# Reading an antibody interface with a DUF4476 protein

The target is a DUF4476 domain-containing protein from Bacteroidota.

Target sequence: MRNLSIYFLLIFTLLSCKENVINGIEIGQDLYVGQSLEQNRKLSELITRMLNKESDAFTELTEFWCGGGAGCYDLGYVLTQIIYRIGEDDFAKILREIPKSKQNEIEGLIAVGLEYGDNDFDGKMDDKRMETEFPKLTEILNK

Starting antibody Fv, numbered sequentially along each chain: VH: QITLKESGPTLVKPTQTLTLTCTFSGFSRESNFIGDSWIRQPPGKALEWLALISKGGEIENNPSLKSRLTVTKDTSKNQVVLTMTNMDPVDTATYYCARRDYLRQRQYWGQGTLVTVSS VL: DIQMTQSPSSLSTSVGDRVTITCRASQGISMFLAWYQQKPGKAPKLLIYEAKKLQSGVASRFSGSGSGTDFTFTISSLQPEDVATYFCQQLYSTPVTFGQGTKLEIK

Every structure and binding effect described here is computed rather than measured.

## The heavy chain's second and third loops

Round 1 pairs heavy S54M with heavy E58V, a combination predicted to harm binding. In the starting design, both positions rest against target Trp65. Valine keeps that contact, but methionine lies against target Gly68 instead. Heavy Leu52 also loses touch with the tryptophan, and heavy Glu60 trades packing against it for a hydrogen bond. A looser fit around this large ring may be the cost, though neither mutation can be blamed alone.

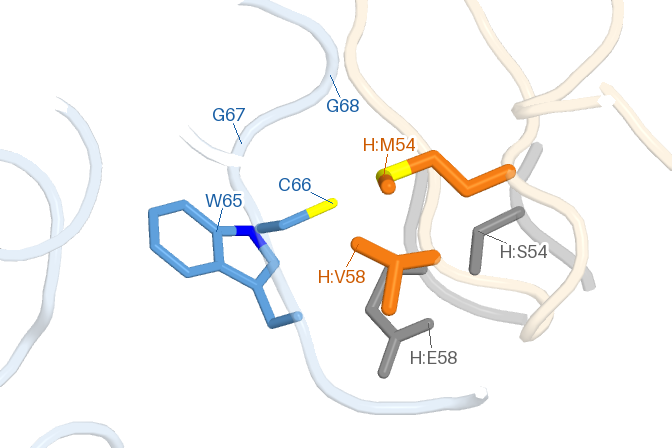
Heavy S54M and E58V near target Trp65 and Gly68, with old side chains in gray, new ones in orange and target residues in blue. Here and below, any dashes link polar atoms that lie close in one sampled model; the description keeps to bonds found in a majority of the models.

With heavy R100G in round 2, modelled binding appears unaffected. The arginine donates a hydrogen bond to the backbone of target Gly68, whereas glycine makes no lasting contact. The pose shifts, heavy Tyr102 leaves target Glu105 and Leu109, and heavy Glu60 gains a hydrogen bond to target Trp65. These changes may offset one another. The starting design stays in place.

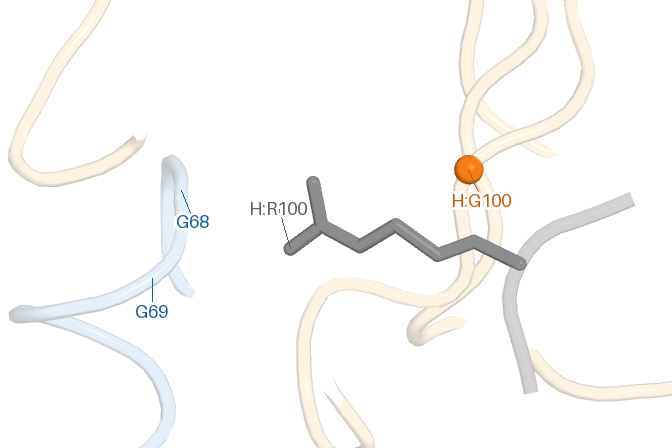
Heavy R100G beside target Gly68 and Gly69.

Round 3 brings heavy E60R, and the predicted outcome is a loss of affinity. Both glutamate and arginine lie against target Trp65, but elsewhere heavy Leu103 loses its contacts with target Cys72 and Leu109. The longer, oppositely charged side chain may disturb how the heavy chain sits.

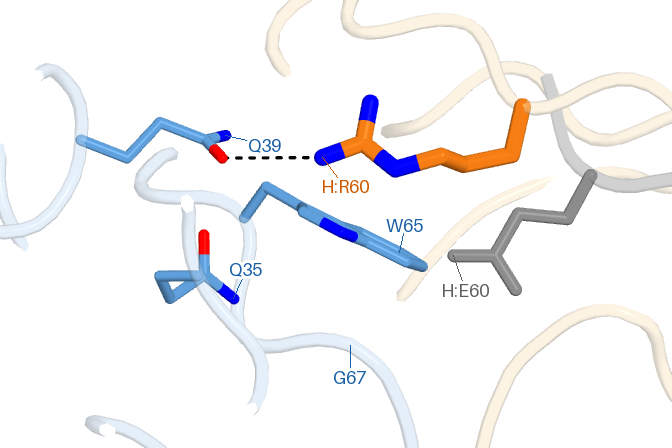
Heavy E60R with target Gln35, Gln39, Trp65 and Gly67.

## The light chain and the first heavy loop

In round 2, light F32R is predicted to be very harmful to binding. The phenylalanine nestles against target Ala70 and Tyr73. Arginine reaches both and adds a salt bridge to target Asp30, yet the pose shifts and heavy Leu103 comes away from target Cys72 and Gly108. A new charge pair seems a poor substitute for a flat, nonpolar ring here.

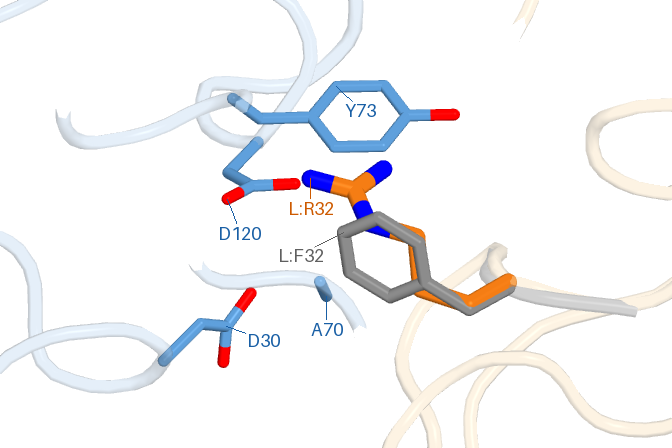
Light F32R near target Asp30, Ala70 and Tyr73, with the old binder laid onto the new pose.

With heavy E30T in round 5, computed binding appears diminished. The glutamate only grazes target Ser101, and threonine finds no steady partner. Heavy Leu103 again loses target Cys72 and Gly108, so the effect may be indirect. The contacts at position 30 itself do not explain it.

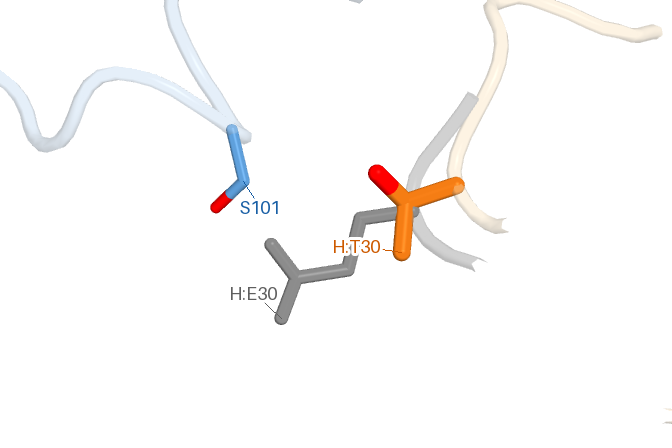
Heavy E30T near target Ser101, with the old binder laid onto the new pose.

Round 6 combines heavy N32K and light F32K, and the prediction is a large loss of affinity. Heavy Asn32 normally hydrogen-bonds to the backbone of target Asn104, while light Phe32 covers target Ala70 and Tyr73. The double lysine variant cannot be placed reliably on the target, so its contacts are unknown, as is each mutation's share of the loss.

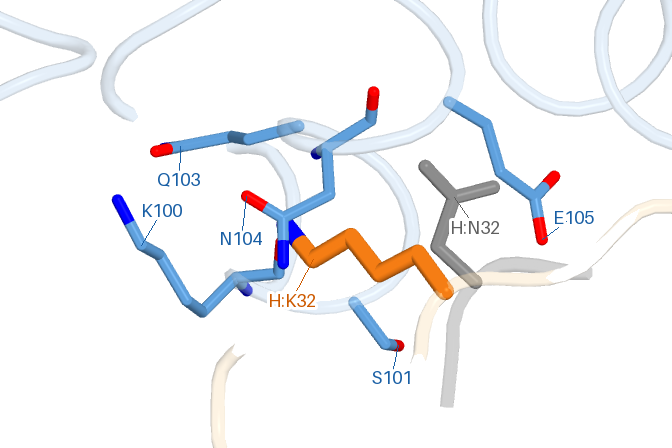
Heavy N32K near target Asn104 and Glu105, with the variant laid onto the earlier design's pose.

Light Y92V, in round 7, is expected to harm binding severely. The tyrosine hydrogen-bonds to target Asp30, leans on Asp30 and Ala70, and shares a backbone hydrogen bond with that alanine. Valine has neither the reach nor the hydroxyl group, which may account for the result, although the variant's pose is too uncertain to show what survives.

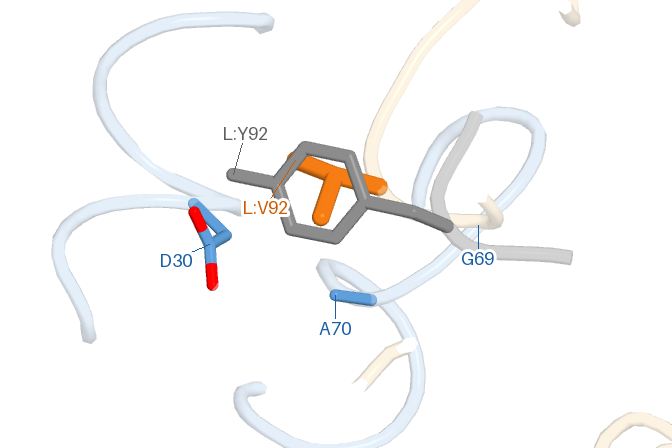
Light Y92V with target Asp30, Gly69 and Ala70.

In the presence of light M31A, round 8's mutation, predicted binding appears weaker. Methionine spans target Tyr73 and Tyr116, while alanine holds on to neither, and heavy Leu103 also loses much of its packing. The two rings seem to need a larger nonpolar neighbor. The starting design is still the best design so far.

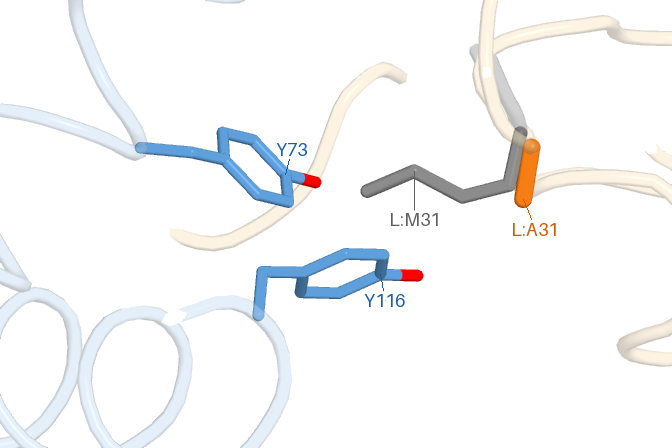
Light M31A beside target Tyr73 and Tyr116.

Round 9 joins heavy E60L with light M31W, and predicted affinity is essentially unchanged. Leucine takes over the glutamate's contact with target Trp65. The new tryptophan keeps target Tyr73 and Tyr116 and extends to Met125. Both mutations could be neutral, or their effects could cancel. Neither is carried forward.

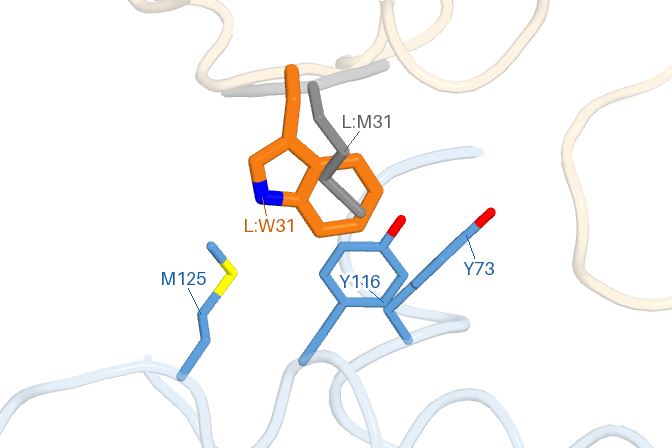
Light M31W with target Tyr73, Tyr116 and Met125.

## The target's tyrosines and the interface rim

In round 10, heavy Y102I and light M31I together are predicted to benefit binding. As the pose shifts, heavy position 102 moves from target Glu105 and Leu109 to Tyr73, and light position 31 gives up that tyrosine while keeping target Tyr116. Heavy Phe33 now meets target Leu109, although heavy Leu103 and Arg104 lose target Val112. The nonpolar surfaces may fit better in this arrangement, but the credit belongs to the pair. Both mutations enter the best design so far.

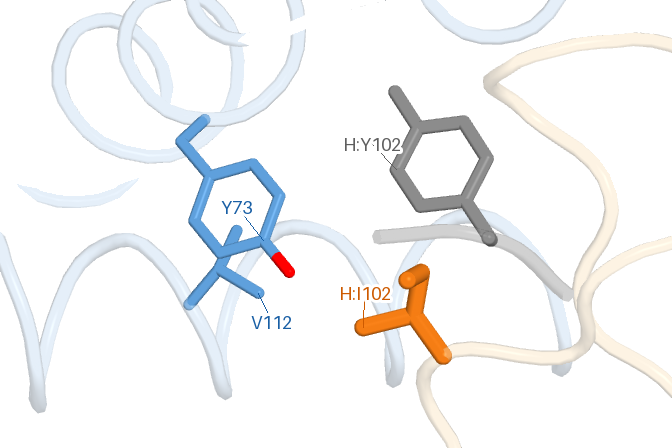
Heavy Y102I near target Tyr73 and Val112, with the old binder laid onto the new pose.

When round 11 adds heavy S28L to that design, modelled binding appears diminished. Serine just brushes target Asn104, and leucine makes no stable contact. So small a change in contacts leaves the result unexplained, and the serine stays.

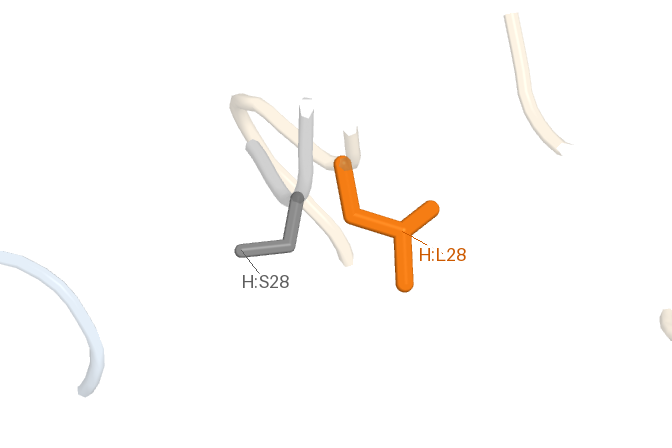
Heavy S28L, with no target residue close enough to be drawn.

For light E50D in round 12, the predicted outcome is a steep loss of affinity. Glutamate touches and hydrogen-bonds to both target Tyr73 and Tyr116. Aspartate keeps only Tyr116, while still sitting near the like charge of target Glu115. It is the same acid group on a side chain one carbon shorter, so reach is probably what matters. The glutamate is retained.

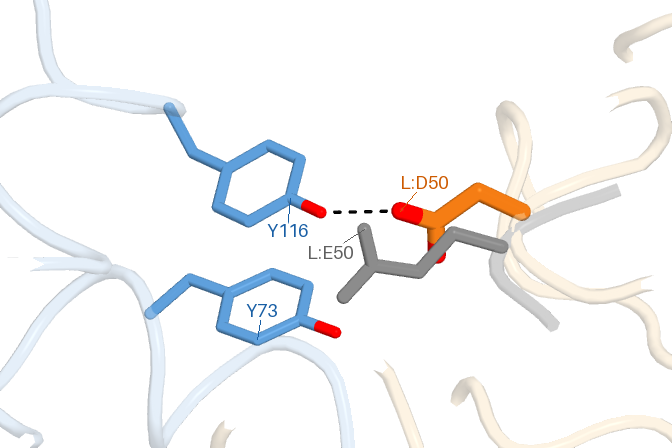
Light E50D beside target Tyr73 and Tyr116.

## The target's glycine-rich loop and the first heavy loop

Round 13's heavy E60Y is computed to be very harmful to binding. Like the glutamate, tyrosine rests on target Trp65, and it even adds a hydrogen bond to it, so the contacts do not explain the loss. Since arginine also fares poorly here, while leucine is tolerated as part of a pair, the position may have little room for large side chains. The mutation is dropped.

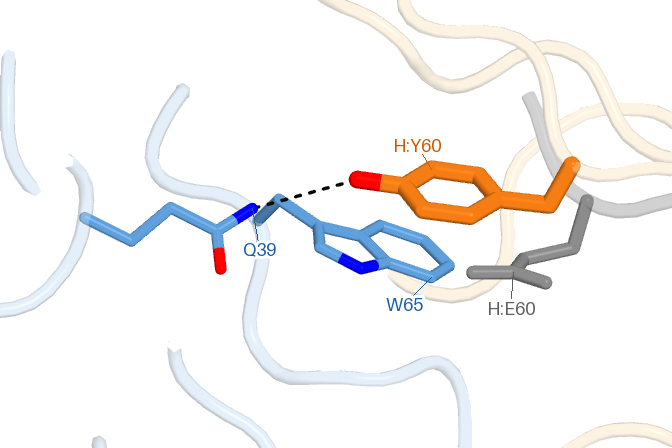
Heavy E60Y with target Gln39 and Trp65.

With light V96F in round 14, predicted binding appears enhanced. Valine has no steady contact with the target, whereas phenylalanine reaches target Gly68 and Gly69. Glycines leave their backbone exposed, offering a surface on which an aromatic ring can lie, and the larger side chain probably fills a gap there. It joins the best design so far.

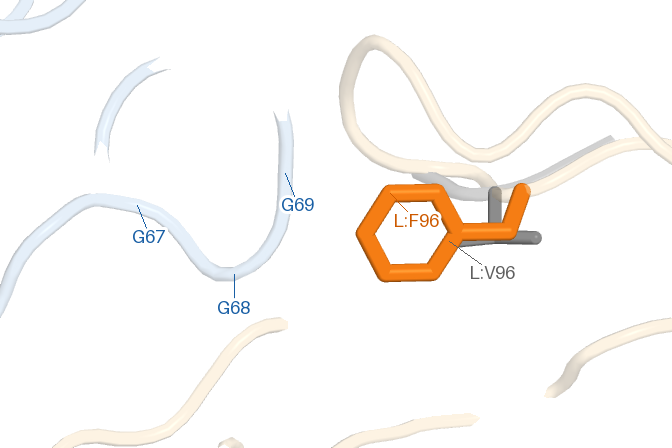
Light V96F beside target Gly67, Gly68 and Gly69.

Round 15 tries heavy R29Y, with no appreciable change in predicted affinity. The arginine's backbone hydrogen-bonds to target Asn104, while tyrosine makes no persistent contact. That bond seems to contribute little in this design. With nothing gained, the arginine remains.

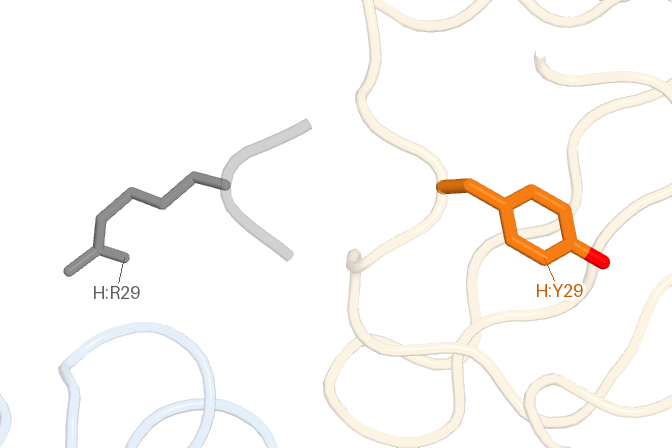
Heavy R29Y, with the old binder laid onto the new pose and no target residue close enough to be drawn.

In round 16, heavy G35V is predicted to benefit binding. Glycine offers the target no steady contact, but valine settles against target Trp65. The surrounding loop also changes partners: heavy Arg29 forms a salt bridge with target Glu105, heavy Phe33 touches the same glutamate, and heavy Asn32 meets target Glu63. In exchange, heavy Lys55 loses its salt bridge to target Glu105, and heavy Ile34 and Ile102 leave target Gly68 and Tyr73, respectively. Better cover for the tryptophan and a resettled loop could both contribute. The mutation is kept.

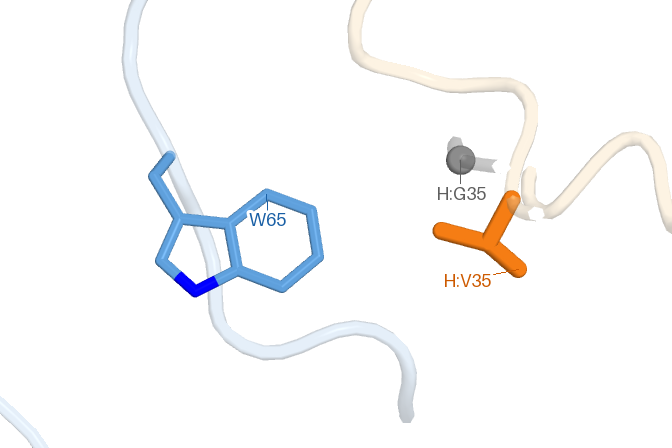
Heavy G35V beside target Trp65.

## The whole interface

The best design overall carries heavy G35V and Y102I with light M31I and V96F, and its predicted binding ranks far above that of the starting design.

Its sequence: VH: QITLKESGPTLVKPTQTLTLTCTFSGFSRESNFIVDSWIRQPPGKALEWLALISKGGEIENNPSLKSRLTVTKDTSKNQVVLTMTNMDPVDTATYYCARRDILRQRQYWGQGTLVTVSS VL: DIQMTQSPSSLSTSVGDRVTITCRASQGISIFLAWYQQKPGKAPKLLIYEAKKLQSGVASRFSGSGSGTDFTFTISSLQPEDVATYFCQQLYSTPFTFGQGTKLEIK

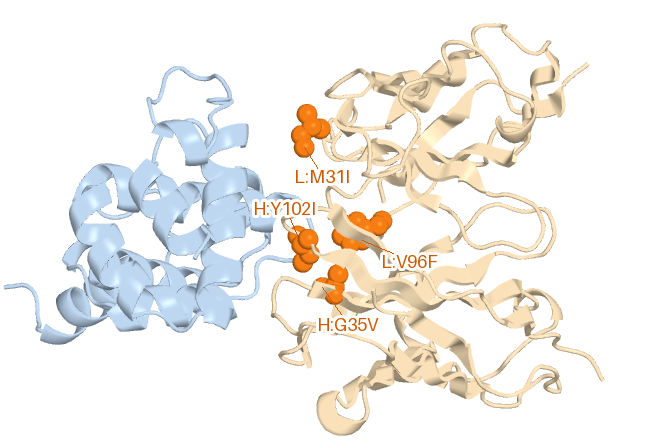
The whole final complex, with the target in pale blue, the binder in pale orange and side chains that differ from the start as orange spheres.

The predictions favor a close, largely nonpolar fit around the target loop running from Trp65 to Gly69. Heavy Val35, Leu52, Ser54 and Glu58 surround the tryptophan, and an aromatic ring at light 96 lies against the glycines. On the neighboring target helices, hydrophobic side chains supply the packing: heavy Phe33 at target Leu75 and Leu109, heavy Ile102 at target Cys72, and heavy Leu103 across target Cys72, Gly108, Leu109 and Val112.

On the light chain, the predictions favor phenylalanine at 32 against target Ala70 and Tyr73, tyrosine at 92 for target Asp30 and Ala70, and a glutamate at 50 long enough to hydrogen-bond to both target Tyr73 and Tyr116. Light 31 appears to suit a nonpolar side chain larger than alanine.

They argue against shortening light Glu50 or Tyr92, putting a positive charge at light 32, or placing arginine or tyrosine at heavy 60. Even heavy Ser28 and Glu30, at the rim, are not free to change. An extra salt bridge or hydrogen bond does not by itself promise better predicted binding to this target, and the gains that can be traced to single mutations come from adding nonpolar contact where a position had none.